How can a small helical protein grip a set of β-strands on which greasy leucines and valines lie beside polar asparagines and serines? It has to cover the hydrophobic side chains while compensating any polar group that it cuts off from water. That is the problem posed by this site on Nickel-responsive regulator 1.

Target sequence: MTIVSVSIPEEMVDEMDTIQKSMGFSGRSELIRAALRGLIADNREKNGISGEVNALIVATHDQSNEEAVTRLKHSFEDIVKTHLHNKLSRRSCAELFLVQGDGSKITSMASAFQKDEGMRSVKLVIV

Starting minibinder, 85 residues: SRFRRRLRELFDRVAEELAEEFGLKDPKKDPEGIRLYRWTKELLAFLAEQTPEGEDTPEEVAARIKPAMRELVAGAVALQAAANQ

Every structure and outcome described here is a computed prediction, and none is a measurement. The binder meets the target through helix 2, helix 3 and the loop between them. Each mutant is made from, and compared with, the working design, meaning the best one so far.

What does Q50T do? The binder's Q50, in helix 2, rests against target T60 and S121 and forms a hydrogen bond with S121.

Result: The mutant is a poorer predicted binder. T50 still touches S121 but loses the hydrogen bond and the contact with T60. Threonine is probably too short to place its hydroxyl where the amide was.

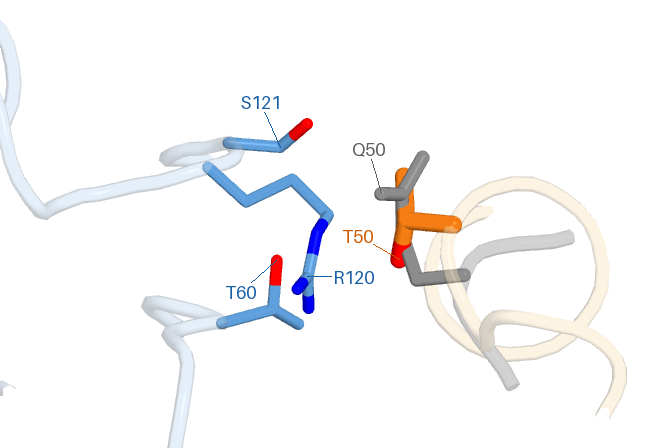
Q50T near target T60, R120 and S121, with the old side chain gray, the new one orange and the target's residues blue. These views use one predicted model apiece and draw its polar contacts as dashes; some don't hold up in repeat predictions, and the text doesn't count them.

How does Q50H fare, with an imidazole ring replacing that same amide beside target T60 and S121?

Result: It is far inferior by the score. The binder cannot be placed reliably on the target, so no contacts are available to explain why. The rigid ring may be unable to reproduce the amide's hydrogen-bond geometry.

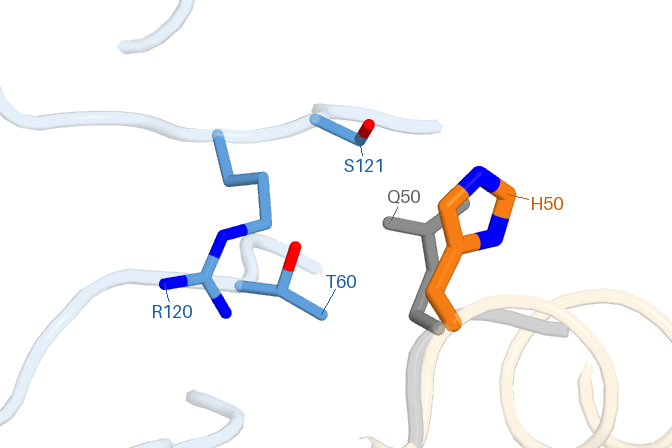
Q50H laid onto the working design's pose, with target T60, R120 and S121.

What happens with F46L? The binder's F46, in helix 2, lies against target V58, S121, V122 and K123.

Result: This is a much poorer predicted binder, and its position on the target is uncertain. Leucine is still hydrophobic, which suggests that the size and flat face of the ring are needed to span these strand residues.

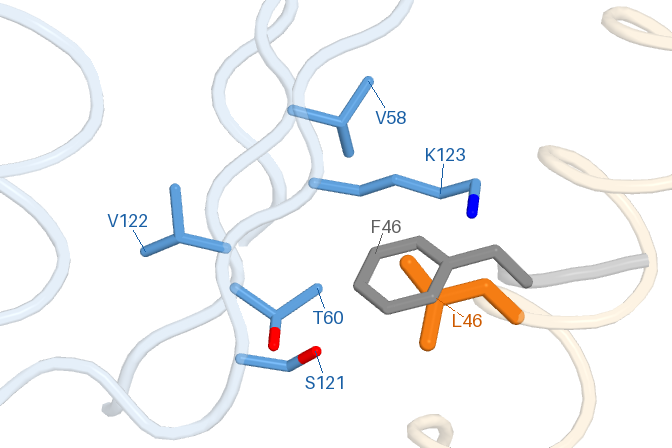
F46L with target V58, T60, S121, V122 and K123.

What comes of adding a hydroxyl through A68S? The binder's A68, in helix 3, touches target L84.

Result: The mutant is superior by the score, and A68S enters the working design. S68 keeps the L84 contact and adds a hydrogen bond to target N86. It appears to supply a polar partner while taking up little extra room.

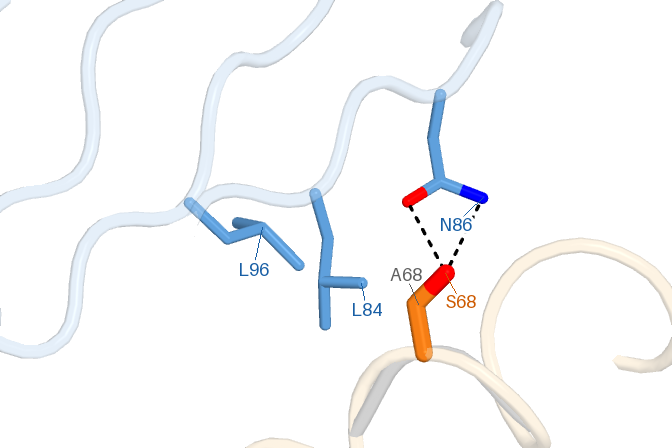
A68S with target L84, N86 and L96, the old binder laid onto the new pose.

How does W39F compare? The binder's W39, in helix 2, contacts target V125 and donates a hydrogen bond to the backbone of I126.

Result: It is a better predicted binder, so W39F is carried forward with A68S. F39 cannot make that hydrogen bond, but it touches target V125, I126 and V127, and binder L72 gains a contact with target L96. The smaller ring may settle against this hydrophobic stretch well enough to outweigh the lost bond.

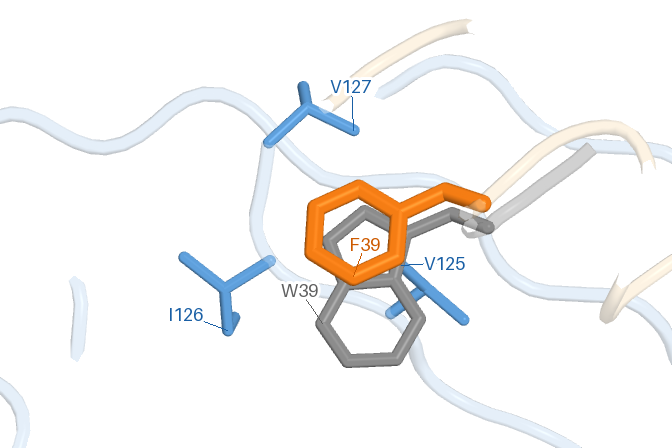
W39F with target V125, I126 and V127.

What is the effect of A76W, in helix 3, where the binder's alanine only grazes target L98?

Result: By the score, the mutant is far inferior. W76 reaches target L98 and V127, but binder L43 loses target K123 and binder L79 loses target Q100. The bulky indole plausibly makes its own contacts at the expense of the fit elsewhere.

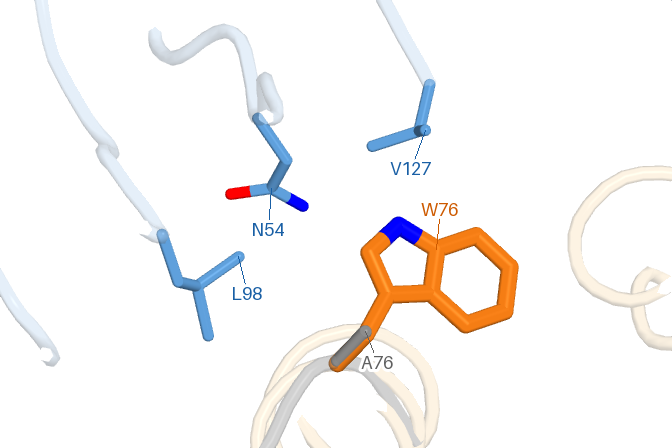
A76W with target N54, L98 and V127, the old binder laid onto the new pose.

What about L79P, further along helix 3? The binder's L79 sits against target N54, L98 and Q100.

Result: The mutant is a far poorer predicted binder. P79 keeps no stable contact with the target. Proline lacks both leucine's reach and a backbone NH, so it probably disturbs the helix as well as removing the packing.

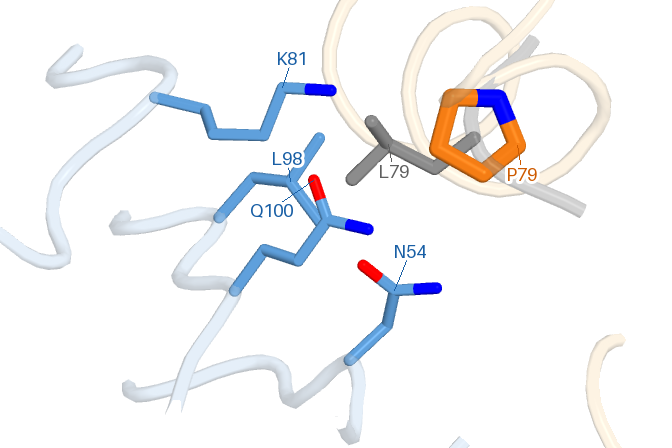
L79P with target N54, K81, L98 and Q100.

How does Q50Y perform? It puts a phenol ring in place of the binder's glutamine, which touches target T60 and hydrogen-bonds to S121.

Result: It is inferior by the score. Y50 touches both residues but makes no hydrogen bond to S121. As with threonine, the missing bond is a likely cause.

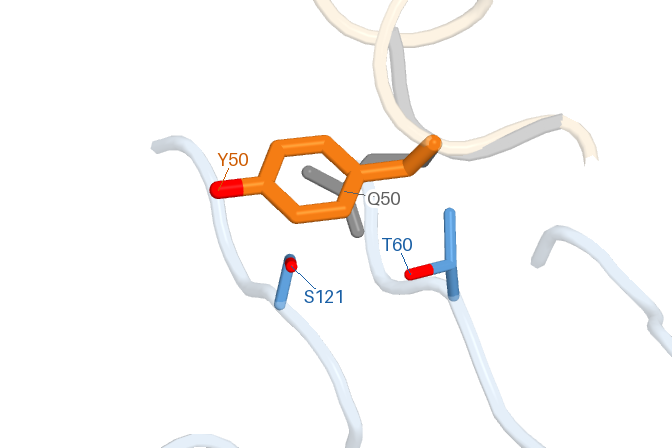
Q50Y with target T60 and S121, the old binder laid onto the new pose.

What does the extra methyl group of S68T do? The binder's S68 contacts target L84 and hydrogen-bonds to N86.

Result: A much poorer predicted binder emerges. T68 retains both interactions and also presses against target N86 and L96. Binder R35 and L72 gain contacts, but the backbone of binder R64 loses its hydrogen bond to N86, and binder L43 and L72 lose target V125 and L98, respectively. The branched side chain may shift the helix in a tight space.

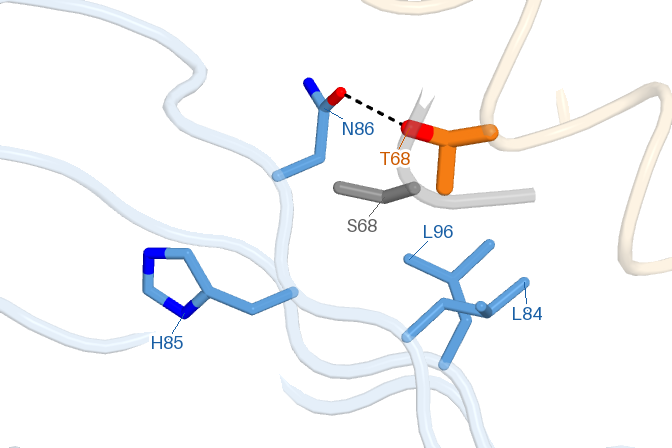
S68T with target L84, H85, N86 and L96.

What follows from L72S? The binder's L72, in helix 3, nestles among target L56, L96, F97 and L98.

Result: The mutant is inferior by the score. S72 only skims target L56, L84, L96 and L98. Binder I65 picks up target L88, while the backbone bond from binder R64 to target N86 disappears. A small polar residue presumably leaves this hydrophobic patch poorly covered.

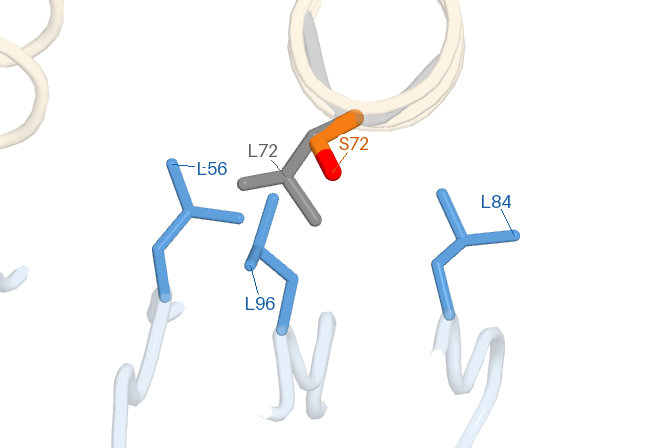
L72S with target L56, L84 and L96, the old binder laid onto the new pose.

What if L43G, I65K and A76E come together? Binder L43, in helix 2, contacts target L56, V58, K123 and V125. In helix 3, binder I65 touches target N86, and A76 brushes target L98.

Result: The combination is far inferior by the score and yields no dependable bound arrangement. Glycine removes a hydrophobic side chain and may loosen the helix, while the other mutations bring charges to the interface. The loss cannot be assigned to any one of them.

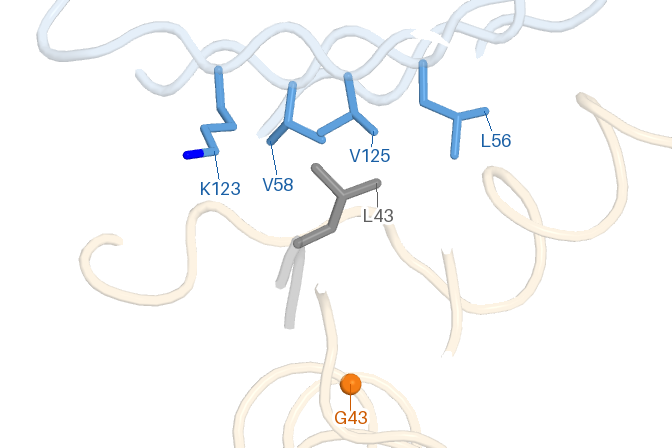
L43G laid onto the working design's pose, with target L56, V58, K123 and V125.

How does the design respond to L79E, which puts a carboxylate where the binder's leucine meets target N54, L98 and Q100?

Result: It becomes a poorer predicted binder. E79 forms a hydrogen bond with Q100 but gives up leucine's packing. Taken with L79P, this suggests that nonpolar coverage matters here and that the new bond does not replace it.

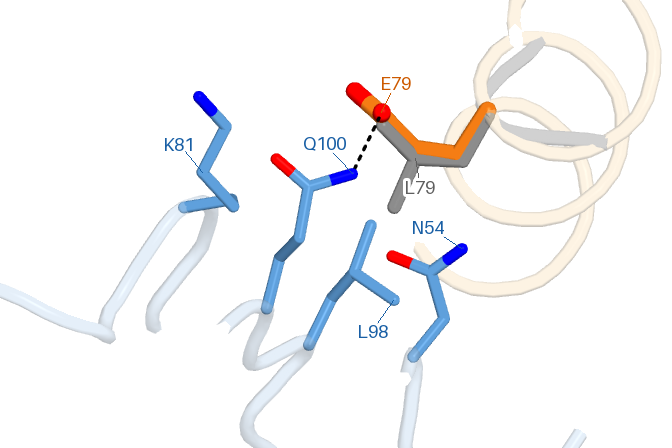
L79E with target N54, K81, L98 and Q100, the old binder laid onto the new pose.

And S68G? It removes the binder side chain that touches target L84 and hydrogen-bonds to N86.

Result: By the score, this mutant is inferior. G68 has only glancing contact with target L84, N86 and L96. New interactions elsewhere, including a hydrogen bond from binder R64 to the backbone of target L88, do not compensate. The lost hydroxyl and glycine's weak helix preference may both contribute.

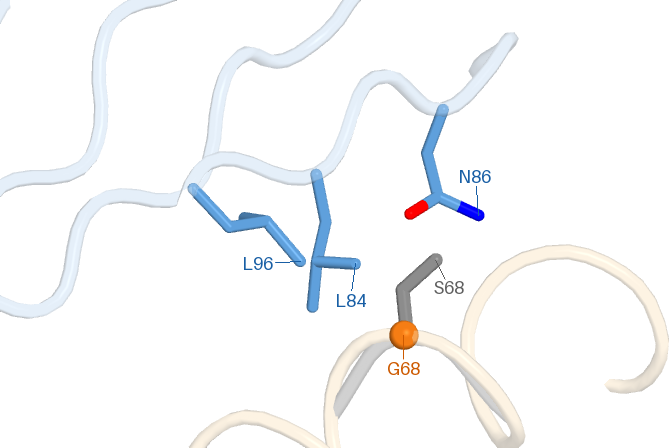
S68G with target L84, N86 and L96, the old binder laid onto the new pose.

What do F39A, Q50N and A76V do in combination? Binder F39 lies along target V125, I126 and V127, binder Q50 touches target T60 and hydrogen-bonds to S121, and binder A76 scarcely reaches target L98.

Result: The mutant is a better predicted binder, and all three mutations join the working design. A39 touches only V125, N50 keeps the hydrogen bond to S121 without glutamine's packing, and V76 contacts L98 and V127. Binder L72 also gains target T82 and L84, while binder R35 loses a hydrogen bond to the backbone of target I126 and binder P52 loses target S89. Valine may fill a space that tryptophan overfills, but no mutant separates the three contributions.

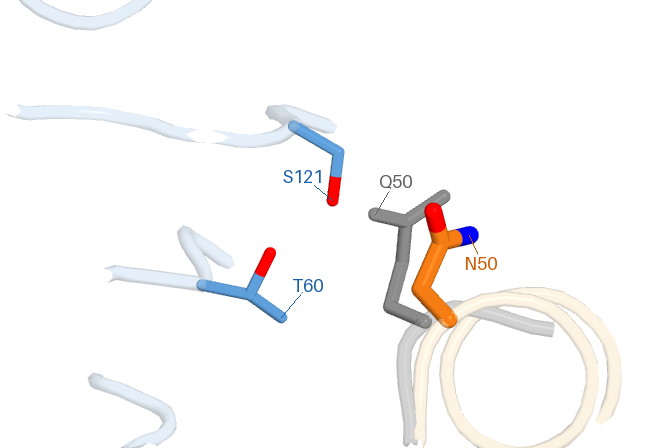
Q50N with target T60 and S121, the old binder laid onto the new pose.

What does the charge reversal E71K bring? The binder's E71, in helix 3, leans on target L84.

Result: The mutant is about level by the score and is not carried forward. K71 still touches L84, although the salt bridge between binder E55 and target R90 is lost. The L84 contact probably uses the aliphatic stem that both side chains have.

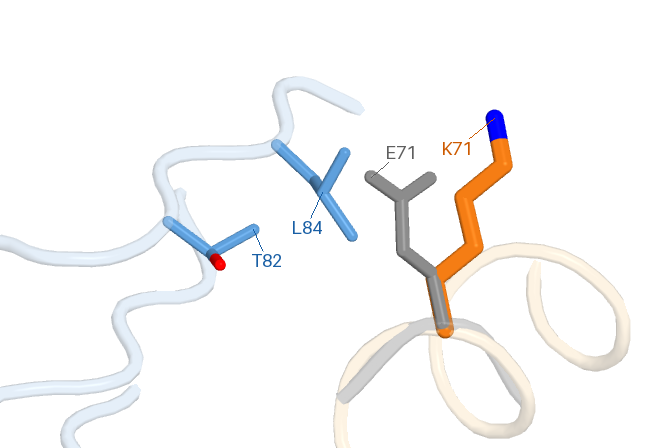
E71K with target T82 and L84.

How does R35L turn out? The binder's R35, in helix 2, touches target D42 and forms salt bridges with D42 and E45, both in a target helix.

Result: It is a roughly equal predicted binder, so the working design keeps R35. L35 makes no lasting contact with the target. The salt bridges seem to add little net benefit, perhaps because water competes for these charges.

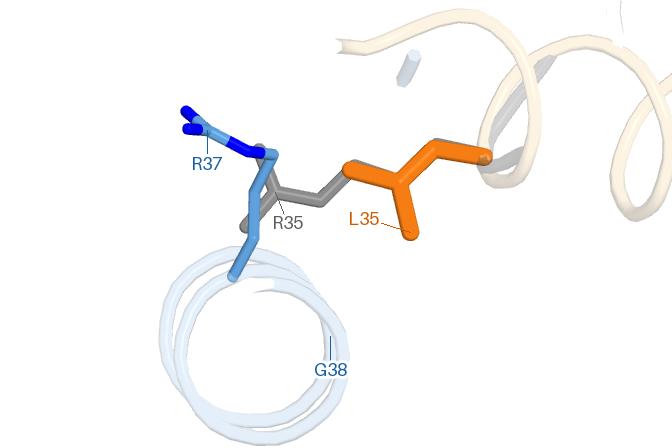
R35L with target R37 and G38, the old binder laid onto the new pose.

Which design ranks highest overall? It is the one carrying W39A, Q50N, A68S and A76V relative to the start. It is far superior to the starting design by the score, and its interface is predicted with confidence.

Final sequence: SRFRRRLRELFDRVAEELAEEFGLKDPKKDPEGIRLYRATKELLAFLAENTPEGEDTPEEVAARIKPSMRELVAGVVALQAAANQ

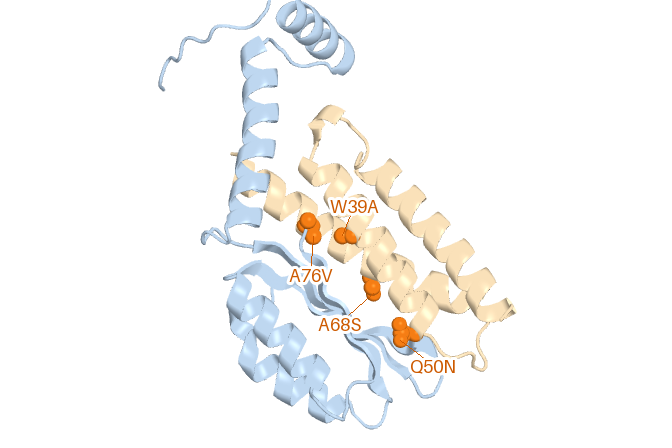
The whole final complex, with the target pale blue, the binder pale orange and the side chains that differ from the start as orange spheres.

What, then, does this target want from a binder? The predictions favor hydrophobic side chains laid across its strands. Binder F46 supplies an aromatic ring over target V58 and S121 to K123, while binder L72 and L79 cover the surface around target L96 and L98. Binder L43 and the medium-sized V76 belong to the same face, though neither is tested alone. At binder position 39, phenylalanine is favored over tryptophan, and alanine serves in the best combination.

The predictions also favor two well-placed polar groups on the binder: a serine at 68 for target N86, and an amide at 50 for target S121. The charges at binder positions 35 and 71 appear to matter little. The changes to avoid are threonine or glycine at 68, tryptophan at 76, threonine or a ring at 50, leucine at 46, serine at 72, and proline or glutamate at 79.